# Reading a nanobody's grip on a CULT domain

Look first at the surface the binder covers: one edge of a compact bacterial domain, where strands meet loops and greasy side chains lie beside charged ones. The target is a CULT domain-containing protein, perhaps only one domain of it; the same fold in human cereblon binds thalidomide. The binder is a nanobody, numbered sequentially along its chain. All structures and outcomes here are computed, with a model's own judgement of the interface standing in for any measurement.

Target sequence: MLIAPNLSLAFLRPQHKKYSNEKLQSFIDVESKEKEAGSEDFILCRQCLQIVTNKAERIEVEGSHCHTFANPHGIIYDIGCFRSAAGCGHVGSYSYEFAWFKGFSWRIAVCKLCLTHLGWLFDSQSNKSFYGLILNRIIDSA
Starting nanobody: QVQLVESGGGLVQAEGSLRLSCLVSGDVPSRNIMGWYRQAPGKQREFVARIMPGGELNYADSVRGRFTISKDNSKKTLYLQMGSLQPEDTAVYYCRLLTGETYWGQGTQVTVSS

Structure prediction before any mutation:
């Protein structure tokens, strides 16, 4: 049975990578360091300015906050990794198909307010999760 | 297109008051964030105050209680009322509009003498 979202979301599938669980754990445990900034450093949906997350939630996965992936249809996504994103809602069921981060399933993440596709929630069986947010669909309030 | 023009800067004595204005022209989406930033010579631009969509106000700790941000949608104007000014408030003050894109004004100089 198909676990992934409908056909119109097929362009969002990440490319497959193979990693052990231990290697995946090492990729996601690094906390991003918050830089000194104004009192409120929000990350916003570029379309409607809904608060999605904040700079303090930035993390590194596989040694980097930023990642560039192509889906099977050649669409390029530059994503940033975040520990949490309270301003996102989720669409569809979890899928392991074409996962960019081995050991993680993904769900489509959308802006809670305007439903713009903002990225993916990645979730593993070891209670590790993070968001990959499409950088050109979010904007820094600072 | 969208343009921001600041005014109201000048020289003022310490403990004085000043009101900055930022006139917005062009088509601006109704959901937006407007704010003020400032930059002293040799320093990075820093946040001062902003108005979030829905009306929530944010202030930098250094100005909370002394500065008041407001806007008048009918005049398409953002304001910064600055009170109890100190020499460390001396800077170029910039208006910012965020709509999905970022727009900046050219800045207005505020100089606070002791």
């Amino acid at each position: 049975m198909l676990i992934a979202p409908n056909l119109s979301l097929a362009f969002l599938r990440p490319q497959h990578k193979k990693y052990s669980n231990e290697k995946l754990q090492s990729f996601i445990d690094v906390e991003s360091k918050e830089k000194e900034a104004g009192s409120e450093d929000f990350i916003l949906c570029r379309q409607c300015l809904q608060i999605v997350t904040n700079k303090a939630e930035r993390i590194e996965v596989e040694g980097s906050h930023c990642h560039t992936f192509a889906n099977p249809h050649g669409i390029i996504y530059d994503i940033g990794c975040f520990r949490s994103a309270a301003g996102c809602g989720h669409v569809g069921s979890y899928s392991y198909e074409f996962a960019w981060f081995k050991g993680f399933s993904w769900r489509i993440a959308v802006c809670k307010l305007c439903l713009t596709h903002l990225g993916w929630l990645f979730d593993s069986q070891s209670n590790k999760s993070f968001y990959g947010l499409i950088l050109n669909r979010i904007i820094d309030s600072a | 297109q969208v343009q921001l023009v600041e005014s109201g800067g000048g020289l003022v004595q310490a403990e004085g008051s000043l009101r900055l204005s930022c006139l917005v022209s062009g088509d601006v989406p109704s959901r937006n964030i407007m704010g003020w930033y400032r930059q002293a010579p040799g320093k990075q631009r820093e946040f001062v105050a902003r108005i979030m969509p829905g009306g929530e106000l944010n202030y930098a700790d250094s100005v909370r209680g002394r500065f008041t941000i407001s806007k008048d949608n009918s005049k398409k104007t953002l304001y910064l009322q600055m009170g109890s000014l100190q020499p460390e408030d001396t800077a170029v003050y910039y208006c910012r509009l965020l709509t999905g894109e970022t727009y900046w004004g050219q800045g207005t100089q505020v100089t606070v003498s002791s």

On the target, Phe42, Leu44, Ile139 and Asp140 lie in strands, while Glu40, Arg46, Cys48, Leu49, Ile51, Leu113, Ser141 and Ala142 lie in loops. The nanobody meets them with its three binding loops, CDR1 to CDR3, and a little framework, including Tyr37 against Ser141 and Ala142. Each step alters the incumbent, the best design so far, and a variant replaces it only if predicted to bind better.

1. In CDR2, Met52 rests on the target's Phe42 and Ile51; in CDR3, Glu101 has no steady contact. Do Met52 to Glu and Glu101 to Leu, made together, weaken predicted binding? Yes, by a large margin, and the starting design remains the incumbent. The model finds no placement it trusts, so there are no new contacts to read. One likely factor is the negative charge that Glu52 would bring to a greasy spot, though the pair cannot be separated.

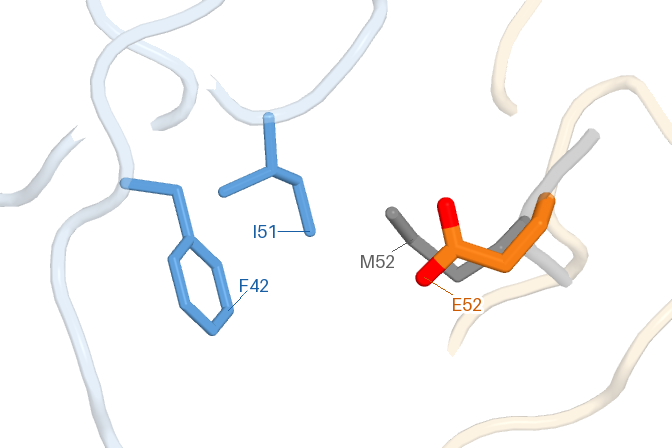
Met52 to Glu, with the old side chain in gray, the new one in orange and the target's Phe42 and Ile51 in blue. Here and below, any dashes link polar atoms that lie close in one sampled model; a bond that most other predictions lack is treated as absent in the text.

2. Arg31, in CDR1, reaches a backbone hydrogen-bonding group of the target's Cys48, and the binder's own backbone at Gly100, in CDR3, hydrogen-bonds to Arg46. Are Arg31 to Tyr and Gly100 to Ser tolerated together without loss of predicted affinity? No, much of it is lost, and the incumbent stays. The modelled complex is too uncertain to show what replaces the old contacts. Tyrosine lacks arginine's charge and long, flexible reach, which may matter, but the step does not say which mutation does the harm.

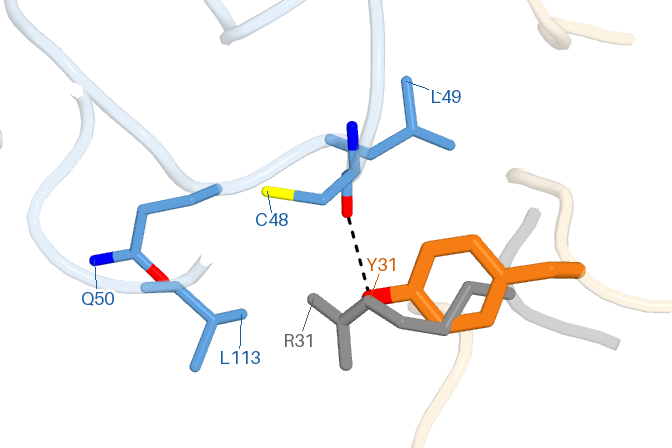
Arg31 to Tyr, drawn with the target's Cys48, Leu49, Gln50 and Leu113.

3. Now Gly100 alone, with its backbone bond to the target's Arg46. Is the Gly100 to Val variant predicted to be the better binder here? No, it is predicted far worse, and the incumbent is kept. Again no reliable pose emerges. Valine puts a bulky, branched side chain where glycine has none, so crowding or a stiffer loop is a reasonable guess.

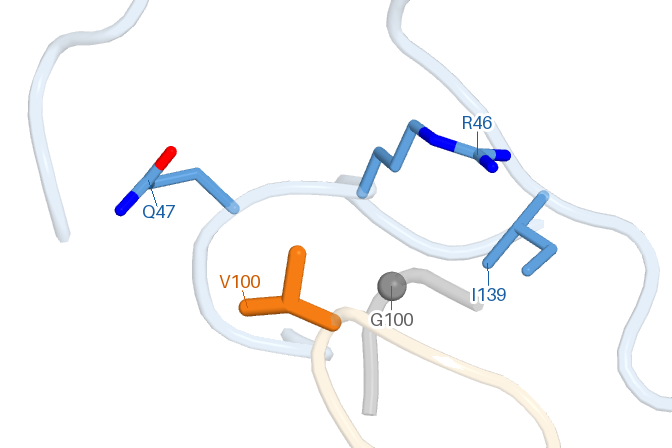
Gly100 to Val, drawn with the target's Arg46, Gln47 and Ile139.

4. Two more CDR3 residues: Arg96 hydrogen-bonds to the backbone of the target's Ser141 and Ala142, and Leu98 sits against Ile139. Do Arg96 to Trp and Leu98 to Lys, together, raise, lower or preserve predicted binding? They lower it greatly, and the incumbent stands. The model cannot settle the variant on the target. The pair trades a charged side chain for a greasy one and a greasy one for a charged one, which probably suits neither spot, but the blame cannot be divided.

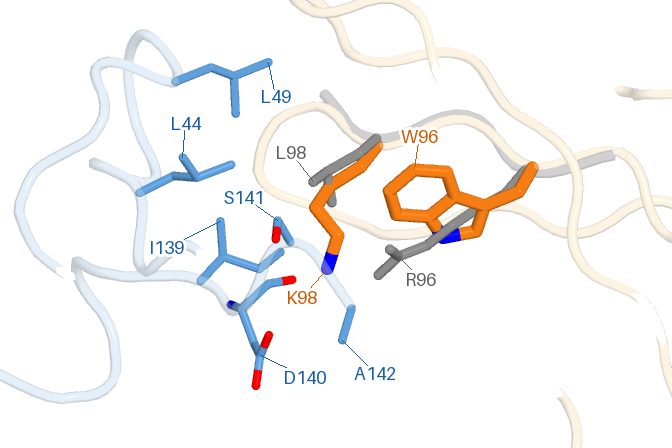
Leu98 to Lys and Arg96 to Trp, laid onto the earlier design's pose, with the target's Leu44, Leu49, Ile139, Asp140, Ser141 and Ala142.

5. Asn58, in CDR2, makes only faint contact with the target's Glu40 and Phe42. Forgive the clumsy phrasing, but after Asn58 to Arg, does predicted binding go down? No, it goes up instead, and this variant becomes the incumbent. Arg58 now lies against Glu40 and Phe42 and forms a salt bridge with Glu40; nearby, the binder's Arg50 gains one too. Opposite charges attract, which likely explains the gain.

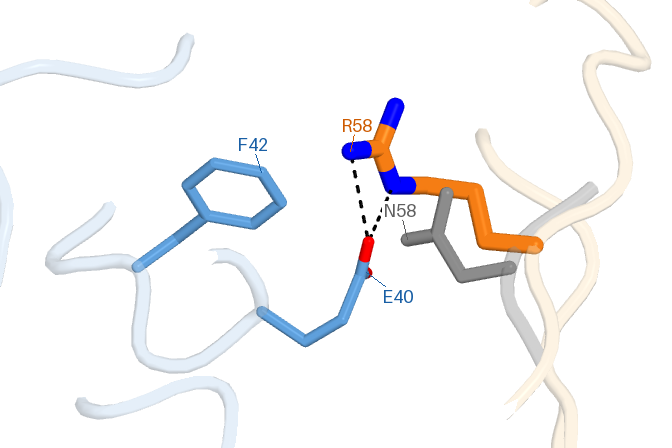
Asn58 to Arg, drawn with the target's Glu40 and Phe42.

6. That neighbor, Arg50 in CDR2, pairs with the charge of the target's Glu40 and hydrogen-bonds to the backbone of Glu40 and Ser141. Does Arg50 to His weaken predicted binding? Yes, severely, so the incumbent holds its place. No dependable contacts can be read for His50. Histidine is shorter than arginine and mostly uncharged at neutral pH, so it is probably a poor partner for Glu40.

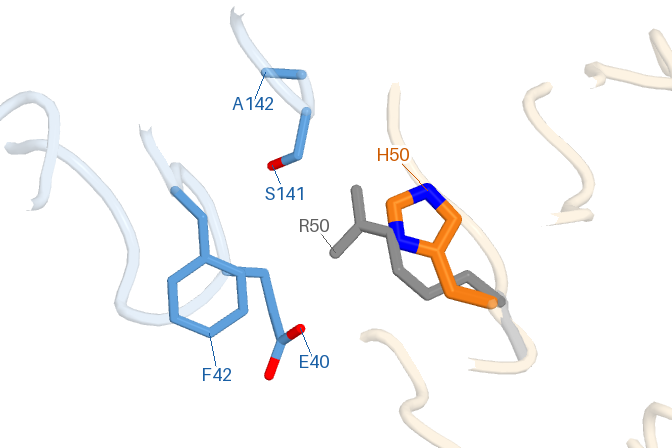
Arg50 to His, laid onto the earlier design's pose, with the target's Glu40, Phe42, Ser141 and Ala142.

7. Return to Arg31, bonded to the backbone of the target's Cys48, and Arg96, now bonded to the backbone of Asp140, Ser141 and Ala142. Are Arg31 to Phe and Arg96 to His tolerated together without loss of predicted affinity? No, the expected loss is large, and the incumbent is unchanged. The new pose is not trustworthy. Phenylalanine has no polar group with which to replace Arg31's hydrogen bond, a plausible part of the trouble, yet Arg96 changed as well.

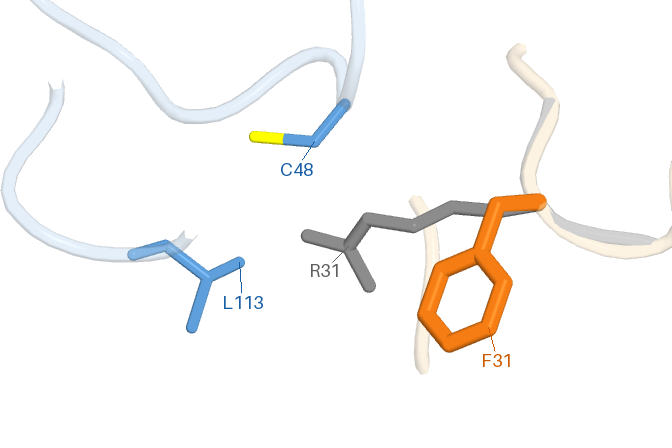
Arg31 to Phe, laid onto the earlier design's pose, with the target's Cys48 and Leu113.

8. What if Arg31, with its bond to the Cys48 backbone, changes alone? Is the Arg31 to Ser variant predicted to be the better binder? No, it is predicted worse, plainly though not drastically, and the incumbent remains. Ser31 only grazes the target's Cys48 and Leu49; the binder's Leu98 gains contact with Ser141, which does not make up the difference. Serine is polar but short, and probably cannot reach as arginine does.

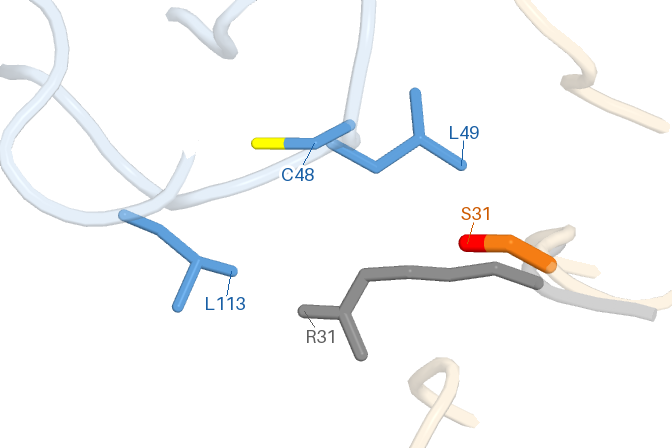
Arg31 to Ser, drawn with the target's Cys48, Leu49 and Leu113.

9. Arg31 holds the Cys48 backbone, while Arg50 holds the target's Glu40 by charge and the backbone of Glu40 and Ser141 by hydrogen bonds. Do Arg31 to Gly and Arg50 to Asn, together, raise, lower or preserve predicted binding? They lower it sharply, and the incumbent survives. The model offers no firm arrangement to inspect. Both mutations remove a long, positively charged side chain, a likely cause that the two share.

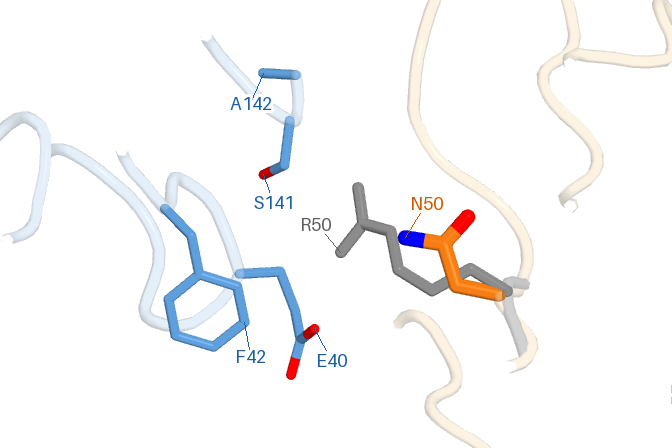
Arg50 to Asn, laid onto the earlier design's pose, with the target's Glu40, Phe42, Ser141 and Ala142.

10. Arg58 lies on the target's Glu40 and Phe42 and pairs with Glu40; Arg96 bonds to the backbone of Asp140, Ser141 and Ala142. If I may ask it awkwardly, after Arg58 to Leu and Arg96 to Ser, is predicted binding going down? Yes, a long way down, and the incumbent stays. No confident contacts remain to compare. Leucine could still touch Phe42 but cannot pair with Glu40, which may contribute, alongside whatever the change at Arg96 costs.

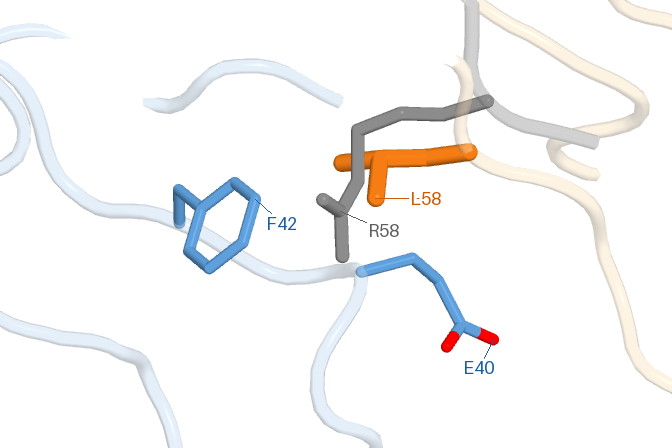
Arg58 to Leu, drawn with the target's Glu40 and Phe42.

11. Gly100 bonds through its backbone to the target's Arg46, and Thr102, also in CDR3, just grazes Ile139. Do Gly100 to Ser and Thr102 to Lys, together, weaken predicted binding? No, they strengthen it greatly, and the double variant becomes the incumbent. Ser100 keeps the backbone bond and also rests on Arg46. Lys102 lies along Ile139 and Asp140, forms a salt bridge with Asp140 and bonds to the backbone of Ala142. Arg50 and Arg96 give up some backbone bonds in exchange. Lysine's charge opposite Asp140 is the likeliest help, though the pair was never split.

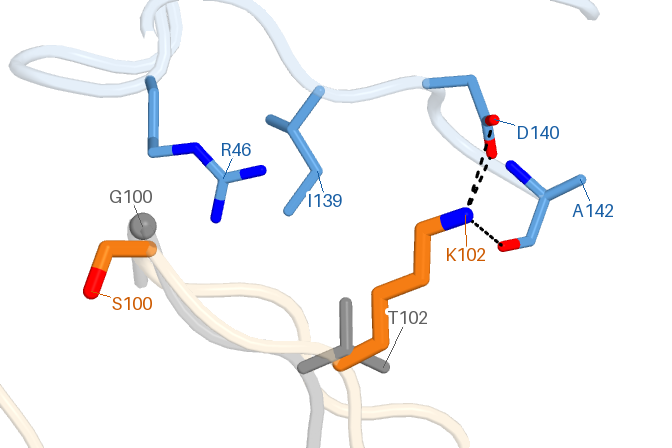
Gly100 to Ser and Thr102 to Lys, drawn with the target's Arg46, Ile139, Asp140 and Ala142.

12. In this incumbent, Arg31 both touches Cys48 and bonds to its backbone, and Arg96 bonds to the backbone of Ala142. Are Arg31 to Tyr and Arg96 to Leu tolerated without loss of predicted affinity? No, affinity is expected to fall, and the incumbent is retained. Tyr31 merely brushes the target's Cys48 and Leu49, as Leu96 does Ser141 and Ala142. Both hydrogen bonds are gone, which probably accounts for the loss, in shares unknown.

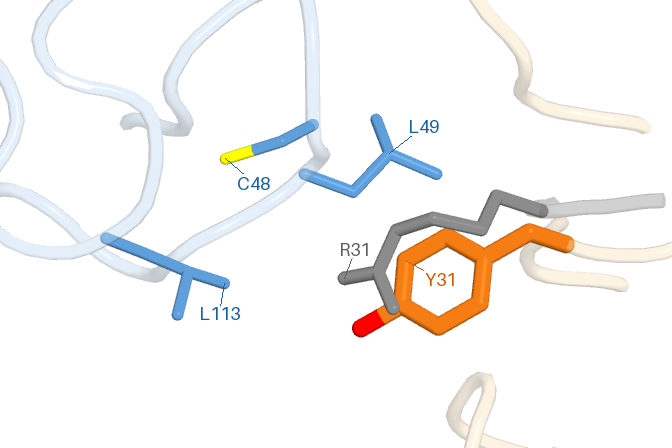
Arg31 to Tyr, drawn with the target's Cys48, Leu49 and Leu113.

13. Ile33, in CDR1, sits against the target's Leu49. Is the Ile33 to Tyr variant predicted to be the better binder? No, it is predicted far worse, and the incumbent stands. Yet Tyr33 touches both Leu44 and Leu49 and bonds to the backbone of Leu49. Around it, Met52 shifts from Ile51 to Phe42, Pro53 loses Leu49 and Arg58 loses Phe42. The larger ring may push its neighbors aside, though the contacts hardly explain so large a drop.

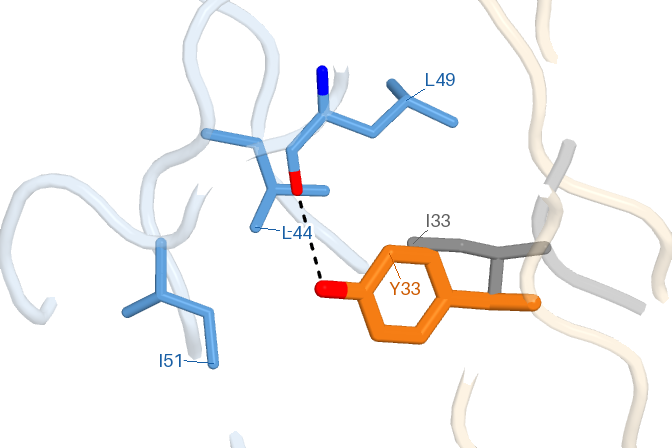
Ile33 to Tyr, drawn with the target's Leu44, Leu49 and Ile51.

14. Ser100 holds the target's Arg46, while Lys102 lies on Ile139 and Asp140, pairs with Asp140 and bonds to the Ala142 backbone. Do Ser100 to Gln and Lys102 to His, together, raise, lower or preserve predicted binding? They lower it by a wide margin, and the incumbent is kept. Gln100 retains both contacts with Arg46. His102 still touches Ile139 and Asp140 but loses the salt bridge and the hydrogen bond, while Arg96 gains contacts with Ser141 and Ala142. Losing lysine's full charge beside Asp140 is the likely cost.

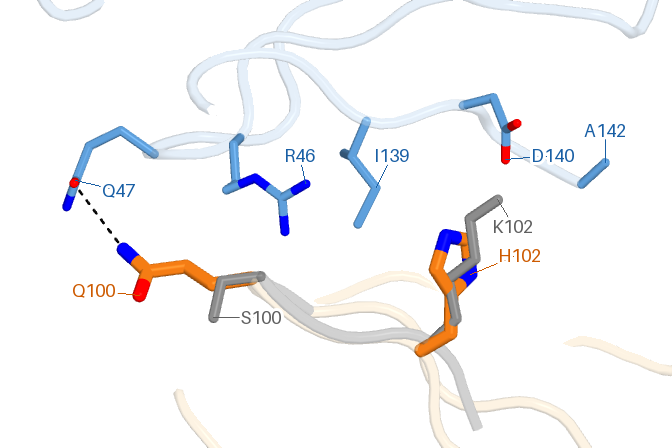
Lys102 to His and Ser100 to Gln, drawn with the target's Arg46, Gln47, Ile139, Asp140 and Ala142.

15. Leu98 rests on the target's Ile139 and Ser141, and Lys102 holds Ile139, Asp140 and the Ala142 backbone. Pardon the plain wording, but after Leu98 to Ile and Lys102 to Ile, is predicted binding going down? Yes, it goes down, and the incumbent is not replaced. Ile98 keeps its contacts and adds Leu44, the binder's Ile33 also reaches Leu44, and Arg96 gains a bond to the Ser141 backbone. Ile102, however, touches only Ile139. An uncharged side chain cannot pair with Asp140, and the added greasy contact seems not to compensate.

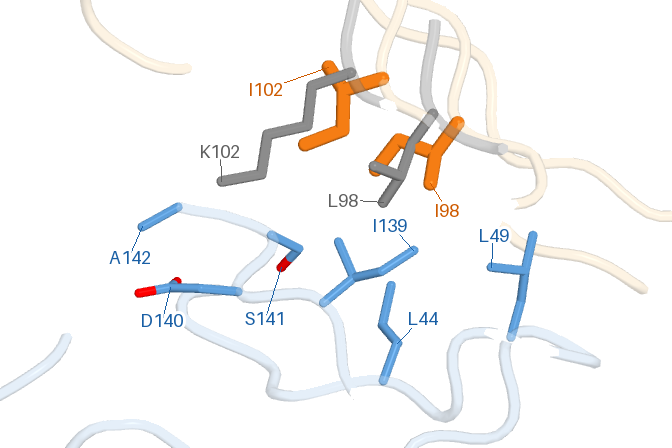
Leu98 to Ile and Lys102 to Ile, drawn with the target's Leu44, Leu49, Ile139, Asp140, Ser141 and Ala142.

The overall best is therefore the design from step 11, carrying Asn58 to Arg, Gly100 to Ser and Thr102 to Lys. It is predicted to bind far better than the start, with moderate confidence in its modelled interface.

Final nanobody: QVQLVESGGGLVQAEGSLRLSCLVSGDVPSRNIMGWYRQAPGKQREFVARIMPGGELRYADSVRGRFTISKDNSKKTLYLQMGSLQPEDTAVYYCRLLTSEKYWGQGTQVTVSS

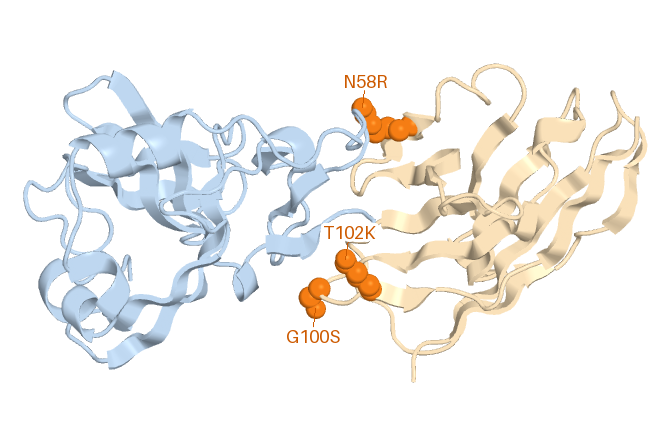
The whole final complex, with the target in pale blue, the binder in pale orange and the side chains that differ from the start as orange spheres.

So what does this target want from a binder? The predictions favor positive charge at its two acidic points: arginine at 50 and 58 facing Glu40, and lysine at 102 facing Asp140. The case is clearest for Arg50 and Arg58, where a single mutation was tested; Lys102 always changed with a partner. Arginine at 31, reaching the Cys48 backbone, is also favored: serine alone is predicted worse, and every other replacement fails in company. Arg96 looks worth keeping for its backbone bonds near Ser141 and Ala142, but it was never tested alone.

Between these charges, the greasy contacts call for side chains that fit. Ile33 suits Leu49 better than a larger tyrosine does, while Met52 and Leu98 seem best left uncharged, though those tests were paired. At 100, small looks safest: serine works beside Lys102, and valine alone is predicted to do badly. Above all, avoid giving up a charge that has a partner, and do not assume that more contacts mean tighter predicted binding.